Mutations in a nanobody directed at a ribonuclease HI family protein

The site posed a mixed chemical problem: strands and helices placed hydrophobic side chains beside arginines and exposed backbone groups, which give up water at a cost when covered. The target was a ribonuclease HI family protein from Planctomycetota, possibly a single domain of it, and the binder was a nanobody. All structures were predicted, and the binding outcomes were computed from them rather than measured.

Target sequence: MRSSRPAFRADVGHVIIAHFDGSCDPNPGGRCAFGFVVRKDGRILHEGRGLAAPPGPGATNNVAEYTGCIRALEWLRYENRREPIVLRGDSELILKQIQGVYKVKSPLLAPLYWRVRELLPEFTALRLEWIPREQNADADRLASSAL

Starting nanobody: QVQLVESGGGLVQAGGSLRLSCAVSGRSFSTLSFGWFRQAPGKEREFVAGIDALGGTTYVADSAKGRFTISRDNAKNSVYLQMDSLKPEDTALYYCAASTWIGLKRGDDTRLYDYWGQGTQVTVSS

Predicted starting complex, target first:
């Protein structure tokens, strides 16, 4: 039996594209920073960066990546929550956790995961996409500049 | 590639109930949002109910509010439409549709659905 597929072209208008990243140096234990960039029609609307965690046992790349995701969503919520948004990151783990494919068992990540889940329903159309690290250079540069 | 197969349609008396099922394969079920749409002869396809991928938040068209309930079962990779208090006006071909947009407050917009089933007929007699 074949699934019927109408001749549908997904033209939802102009899409906001956001990239986020986070890193710790050293990982684990060191300074953690995040970066994100938001674009519409090829133009940068906003760049964000900052510290994600102080050095210590809570300082991991995953914490930094989640922080980047949260900060991007918080900015997007105030400015663009009614527009279609594609949010891109290079951490397959956290994207699959956010999408519900992987369970979040870490007590360190659980509050960050729930903050993301709290933010997501505020958006009218949101898609999460994994991208290779090589395609996330601008967000990586922003994160590195805040270390 | 996502495949959607509807079942559970049929003939039912007004006031009766039916439960439609949509079996989903070909992609991780938990990453998808779903909608039920219907099309009566000579009419445009219309939204009935939707369920997002986030927390299973549901949206129900005004014409179905209080009578129809959408649900999903991640363990069975299935989406359901429970239809109660059926009326002759509910007679239509019912379609299951899937979306890769996980935050889907515009769930009545057919352009946001990437995959569609072939439909199951519901006929409500007086």
């Amino acid at each position: 039996m074949r699934s019927s597929r109408p001749a549908f072209r997904a033209d939802v208008g102009h899409v906001i594209i956001a990239h986020f990243d986070g890193s710790c140096d050293p990982n684990p234990g060191g300074r953690c920073a995040f970066g994100f960039v938001v674009r519409k029609d090829g133009r940068i609307l906003h760049e964000g960066r900052g510290l994600a965690a102080p050095p210590g046992p809570g300082a991991t790349n995953n914490v930094a990546e989640y922080t980047g995701c949260i900060r991007a969503l918080e900015w997007l919520r105030y400015e663009n929550r009614r527009e279609p948004i594609v949010l891109r990151g290079d951490s397959e783990l956290i994207l699959k956790q956010i999408q519900g494919v992987y369970k979040v068992k870490s007590p360190l990540l659980a509050p960050l995961y729930w903050r993301v889940r709290e933010l997501l329903p505020e958006f009218t159309a949101l898609r999460l996409e994994w991208i290779p690290r090589e395609q996330n250079a601008d967000a990586d540069r922003l994160a590195s500049s805040a270390l | 590639q996502v495949q959607l197969v509807e079942s559970g349609g049929g003939l039912v008396q007004a006031g009766g109930s039916l439960r439609l099922s949509c079996a989903v394969s070909g992609r991780s079920f938990s990453t998808l949002s779903f909608g039920w749409f219907r099309q009566a002869p000579g009419k445009e396809r219309e939204f009935v109910a939707g369920i997002d991928a986030l927390g299973g938040t549901t949206y129900v068209a005004d014409s179905a509010k209080g009578r129809f309930t959408i649900s999903r079962d991640n363990a069975k990779n299935s989406v359901y439409l429970q239809m109660d208090s059926l009326k002759p006006e509910d007679t239509a071909l019912y379609y299951c549709a899937a979306s890769t947009w996980i935050g889907l407050k515009r769930g009545d917009d057919t352009r946001l659905y990437d995959y569609w089933g072939q439909g199951t007929q519901v006929t409500v007699s007086s």

Residues were numbered sequentially along each chain, without an antibody numbering scheme. At the start, most contacts came from the binder's third complementarity-determining loop, CDR3, which ran along target residues Thr124 to Leu128. Binder Leu54, in CDR2, met the target helix bearing Arg117, Leu120 and Pro121.

Round 1. The CDR3 mutation Y113Q ranked worse than the starting design. Binder Tyr113 had only grazed target Phe8, yet the glutamine variant could not be placed on the target with confidence. So marginal a contact did not explain the result.

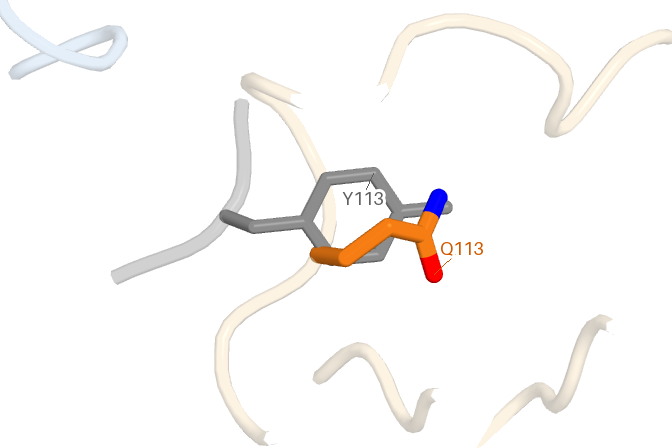
Y113Q is shown with the old side chain gray and the new one orange; target residues are blue in close-ups, but none is near enough to appear here. Dashes in these pictures mark polar contacts in a single prediction; the text follows the consensus of the predictions, so the two can differ.

Round 2. G55T, in CDR2, underperformed the starting design in silico. Binder Gly55 had no lasting contact with the target, and the threonine variant gave no reliable binding pose. A side chain branched next to the backbone may have fitted this loop poorly, although the contacts could not establish that.

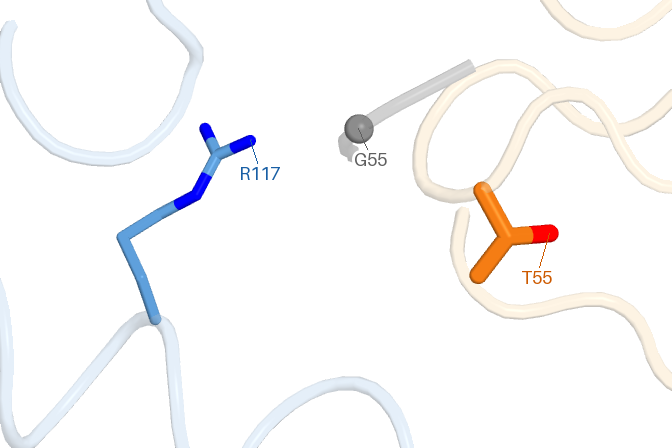
G55T is shown with target Arg117.

Round 3. W101Q, I102W and R106K together were strongly disfavored by the calculation. Binder Trp101 had covered target Val12, Pro84, Val86 and Ala125 to Arg127. Binder Ile102 had formed a backbone hydrogen bond with target Leu126 and rested against Leu128, while binder Arg106 had touched target Thr124. No dependable pose remained. Loss of the broad tryptophan ring was a plausible cause, but this round did not separate the mutations.

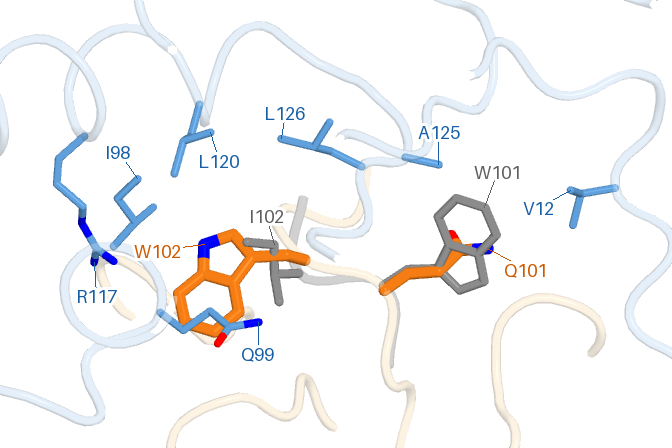
W101Q and I102W are overlaid on the earlier pose, with target residues including Val12, Leu120, Ala125 and Leu126.

Round 4. G103I, L104N and R111G jointly outperformed the starting design in silico and were carried forward. Binder Ile103 kept glycine's backbone hydrogen bond to target Leu126, lost the one to Ala125, and added packing against Leu120 and Leu126. Binder Asn104, like the leucine before it, only brushed the target, and Gly111 gave up the arginine's contact with target Phe8. The pose shifted, with binder Trp101 gaining target Ile85 and losing Val12. The new hydrophobic packing may have helped, although no mutation was isolated.

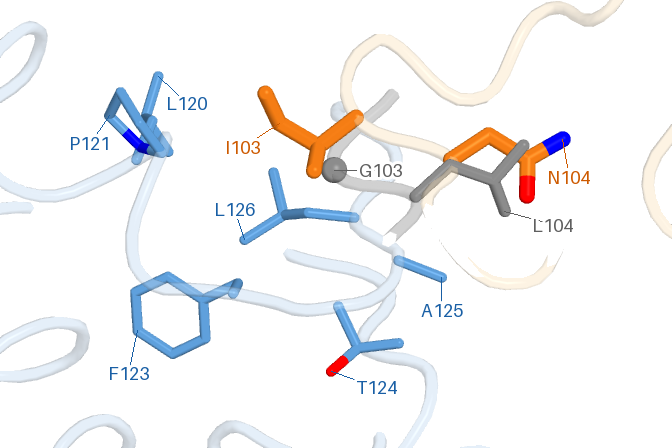
G103I and L104N are shown with target Leu120, Pro121 and Phe123 to Leu126.

Round 5. I102T was predicted to be harmful relative to the best design so far. Binder Thr102 retained the backbone hydrogen bond and packing with target Leu126 and added a hydrogen bond to that residue's backbone. However, it lost isoleucine's contact with target Leu128, and the nanobody sat differently. The extra polar bond apparently did not repay the lost hydrophobic contact.

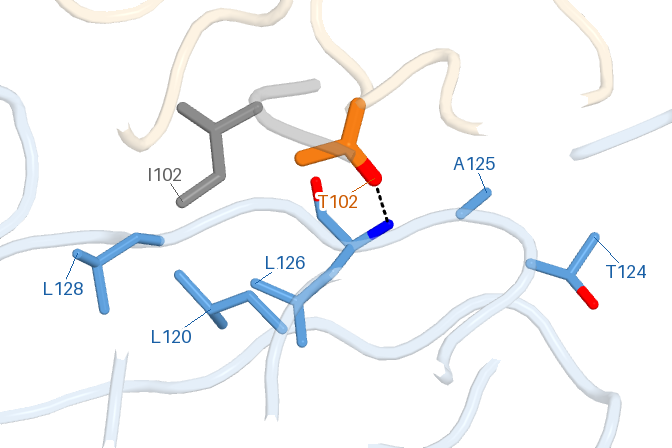
I102T is shown with target Leu120, Thr124, Ala125, Leu126 and Leu128.

Round 6. The pair T110V and Y113R ranked far worse. Neither binder residue had touched the target consistently in the best design so far, yet the variant's placement became uncertain. Direct contacts offered no explanation. Together with round 1, the result suggested that Tyr113 might support the shape of CDR3.

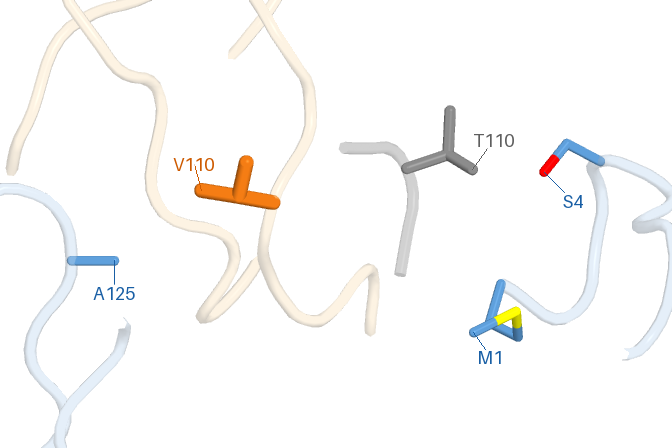
T110V is overlaid on the earlier pose, with target Met1, Ser4 and Ala125.

Round 7. T100R combined with K105Y underperformed by a wide margin in silico. Binder Thr100 had hydrogen-bonded to target Arg127, and binder Lys105 to the backbones of target Pro121 and Thr124. The variant yielded no trustworthy pose. An arginine beside target Arg127 could have introduced repulsion, but either mutation might have been responsible.

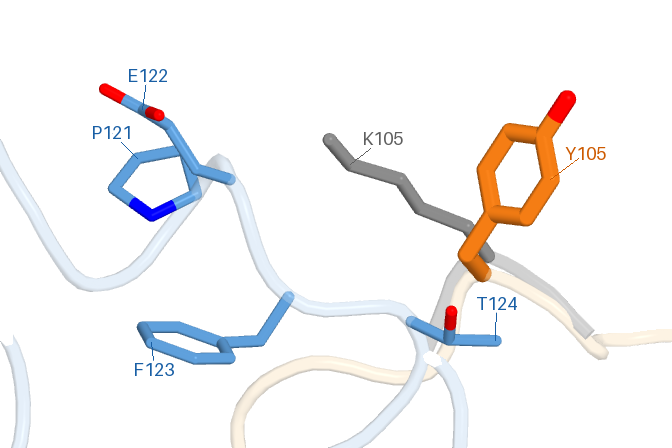
K105Y is shown with target Pro121, Glu122, Phe123 and Thr124.

Round 8. I103H was disfavored by the calculation. Binder His103 kept the backbone bond with target Leu126, but traded packing against target Leu120 and Leu126 for contact with Pro121 and a hydrogen bond to the Phe123 backbone. Binder Arg106 also lost contact with target Pro84. The two leucines probably suited an aliphatic partner better than a polar ring.

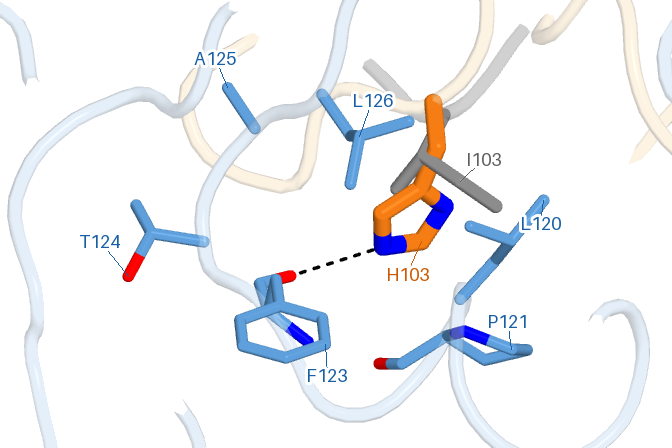
I103H is shown with target residues including Leu120, Pro121, Phe123 and Leu126.

Round 9. D52S and T110R together were predicted to be helpful, and both were kept. Neither binder position made a steady target contact before or after, but the pose moved. Binder Asn104 gained hydrogen bonds to the backbones of target Leu120 and Phe123 and settled against Pro121. Binder Ile102 and Ile103 stopped packing against target Leu126, and Ile103 also lost its backbone bond there. The benefit seemed indirect, perhaps arising from better placement of the asparagine's amide, and could not be assigned to either mutation.

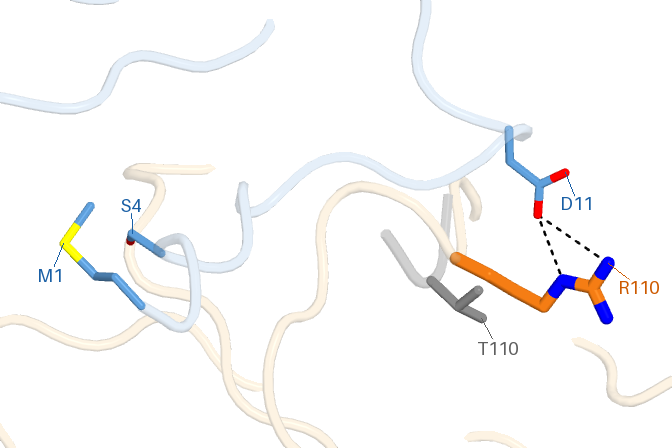
T110R is shown with target Met1, Ser4 and Asp11.

Round 10. W101Q, made alone, ranked far worse than the best design so far. Binder Trp101 had lain against target Val15, Pro84, Ile85, Val86, Ala125, Leu126 and Arg127, and without it no convincing pose emerged. Glutamine, smaller and polar, presumably could not cover this largely hydrophobic patch. This mutation might therefore have been enough to account for round 3.

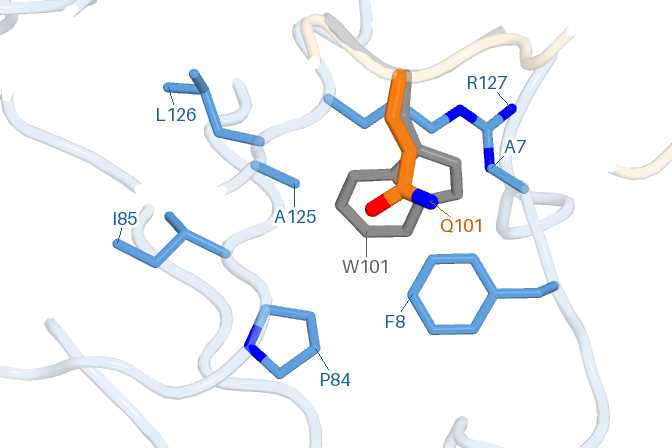
W101Q is shown with target residues including Pro84, Ile85 and Ala125 to Arg127.

Round 11. L54I, D109Y and G111K were together predicted to be harmless, ranking about the same, and were not adopted. Binder Ile54 kept leucine's contact with target Arg117 but lost Gln99. Binder Tyr109 reached target Pro84 and Thr124, whereas aspartate had only skimmed Asp11, and binder position 111 stayed peripheral. Losses elsewhere, including the backbone bond between binder Lys105 and target Thr124, may have offset the new packing.

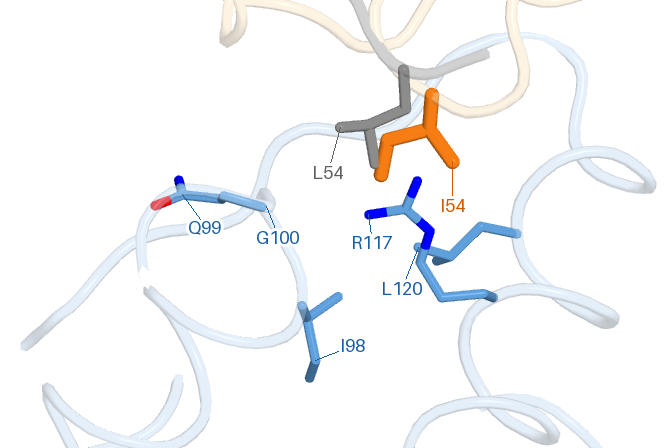
L54I is shown with target Ile98, Gln99, Gly100, Arg117 and Leu120.

Round 12. F34M with D109L left the ranking essentially unchanged, and neither was retained. Binder position 34, in CDR1, made no steady target contact with either side chain. Binder Leu109 gained packing against target Thr124, but that threonine lost its backbone bond with binder Lys105 and its contact with binder Arg106. As in round 11, a larger hydrophobic surface at position 109 appeared only to redistribute contacts.

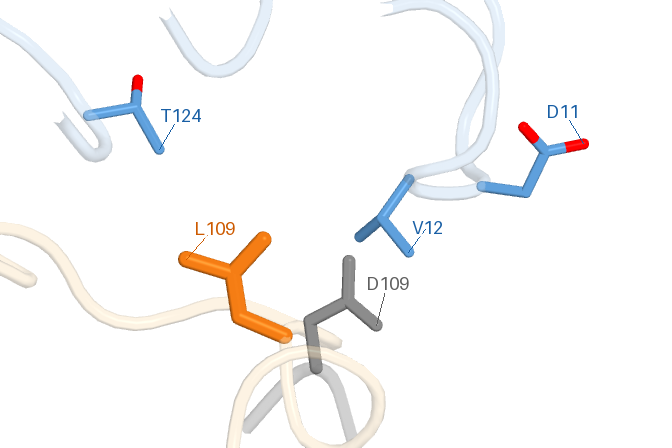
D109L is shown with target Asp11, Val12 and Thr124.

Round 13. K105Y on its own was predicted to be very harmful. Binder Tyr105 preserved the backbone bond and packing with target Thr124 and removed a positive charge near target Arg82, but lost lysine's hydrogen bond to the target Glu122 backbone. The pose shifted, and binder Asn104 lost its hold on target Leu120, Pro121 and Phe123. Binder Ile102 and Ile103 gained packing, which suggested that the polar network mattered more here than those added contacts.

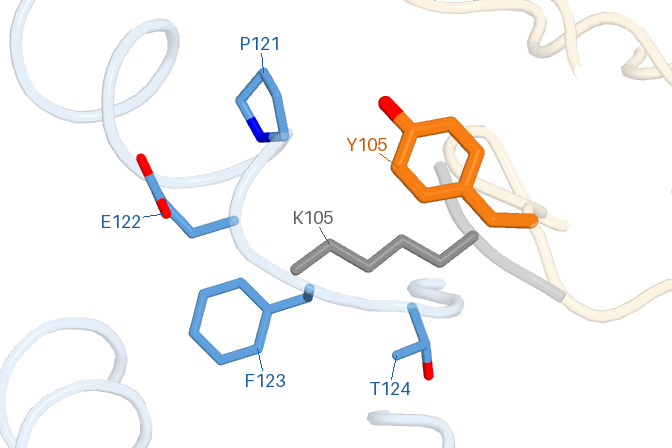
K105Y is shown with target residues Pro121 to Thr124.

Round 14. T100E, I102K and D114S as a set were heavily disfavored by the calculation. Binder Glu100 formed a salt bridge with target Arg127 in place of threonine's hydrogen bond, while binder Ser114 lost aspartate's salt bridge to the same arginine. Binder Lys102 kept its backbone bond with target Leu126 but no longer packed against Leu128. One salt bridge thus replaced another while a hydrophobic position became charged, a likely poor exchange, although the individual effects were unresolved.

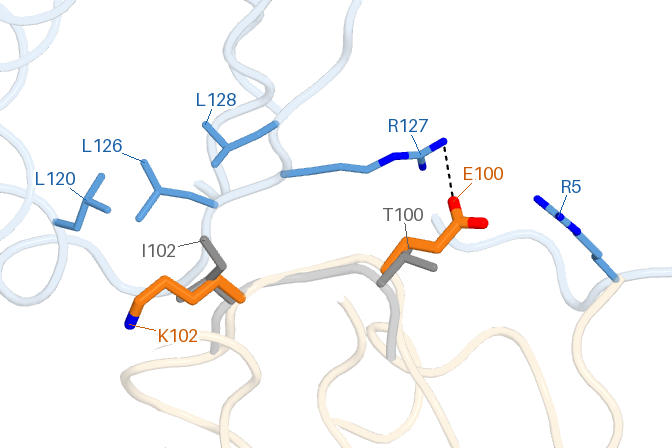
I102K and T100E are shown with target Arg5, Leu120 and Leu126 to Leu128.

Round 15. With L54I, T100Q and I102L, the design ranked far worse. Binder Ile54 lost leucine's packing against target Gln99 and Arg117, and binder Gln100 touched target Arg127 without threonine's hydrogen bond. Binder Leu102 kept isoleucine's contacts and added packing against target Leu126. Because L54I had been tolerated within round 11, the lost hydrogen bond was a reasonable suspect, though an unproven one.

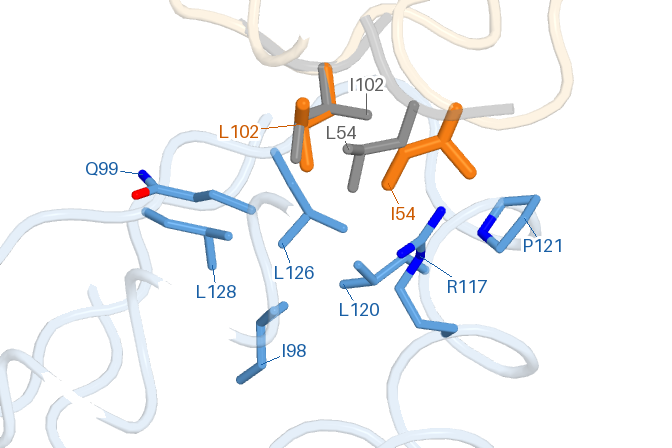
I102L and L54I are shown with target residues including Gln99, Arg117, Leu126 and Leu128.

Round 16. G55Y was favored by the calculation and was carried forward. Binder Gly55 had scarcely reached target Arg117, whereas tyrosine hydrogen-bonded to both its side chain and its backbone and lay against target Leu120 and Pro121. A ring carrying a hydroxyl probably suited this helix by meeting its nonpolar and polar groups at once. The threonine tried on an earlier design in round 2 would have had much less reach.

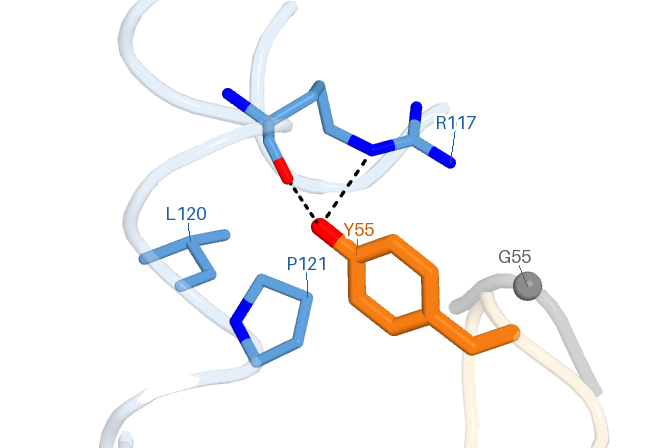
G55Y is shown with target Arg117, Leu120 and Pro121.

Round 17. Y55Q, N104F and R110W together greatly underperformed the best design so far in silico. Binder Gln55 kept only glancing contact with the target helix. Binder Phe104 packed against target Leu120, Pro121, Phe123 and Thr124 but lost asparagine's hydrogen bonds to the Leu120 and Phe123 backbones. Binder position 110 moved from target Phe8 to Arg5 and Pro6, and the pose shifted. The hydrogen bonds lost at binder positions 55 and 104 probably contributed, in unknown shares.

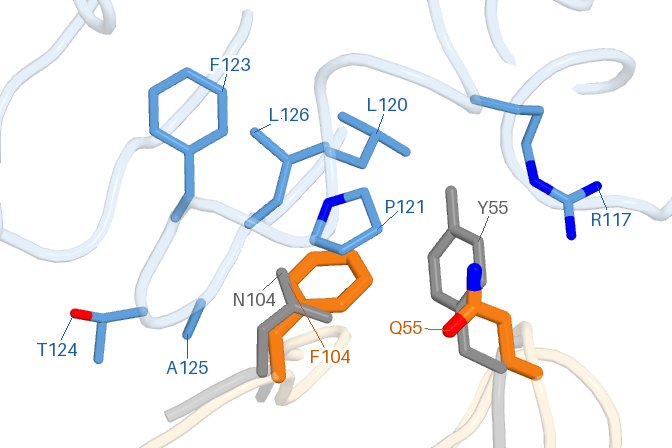
N104F and Y55Q are shown with target residues including Arg117, Leu120, Pro121 and Phe123.

The best design overall came from round 16 and carried D52S, G55Y, G103I, L104N, T110R and R111G. It ranked far better than the start, and its interface was predicted with confidence.

Final nanobody: QVQLVESGGGLVQAGGSLRLSCAVSGRSFSTLSFGWFRQAPGKEREFVAGISALYGTTYVADSAKGRFTISRDNAKNSVYLQMDSLKPEDTALYYCAASTWIINKRGDDRGLYDYWGQGTQVTVSS

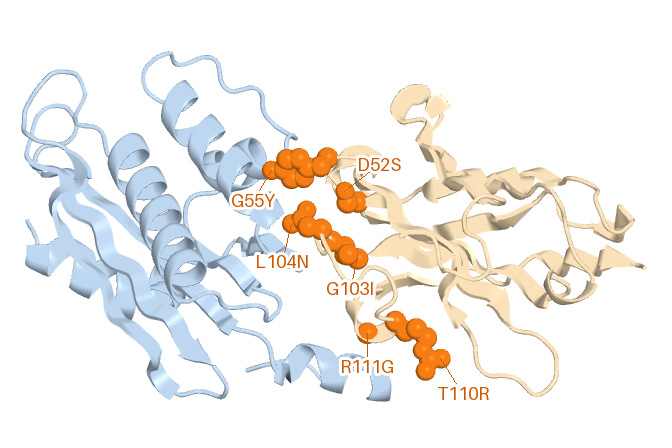
The whole final complex is shown with the target pale blue, the binder pale orange and the side chains that differ from the start as orange spheres.

The predictions favored a CDR3 that paired its backbone with target Thr124 and Leu126 while covering the hydrophobic surface alongside. Single mutations supported a large aromatic residue, tryptophan, at binder position 101, aliphatic isoleucines at 102 and 103, and lysine at 105, which reached the target backbone. Ile103, however, made no steady contact in the final model. In CDR2, tyrosine at 55 supplied both packing and hydrogen bonds to the target helix. Evidence from combined mutations, and therefore less certain, favored binder Asn104 facing the target backbone, and binder Thr100 and Asp114 as polar and acidic partners for target Arg127.

The calculations disfavored the polar replacements tried at binder positions 101 to 103, tyrosine at 105, threonine at 55 and loss of Tyr113. Overall, they favored nonpolar side chains against the target's hydrophobic patches and hydrogen-bonding ones along its exposed backbone and arginines.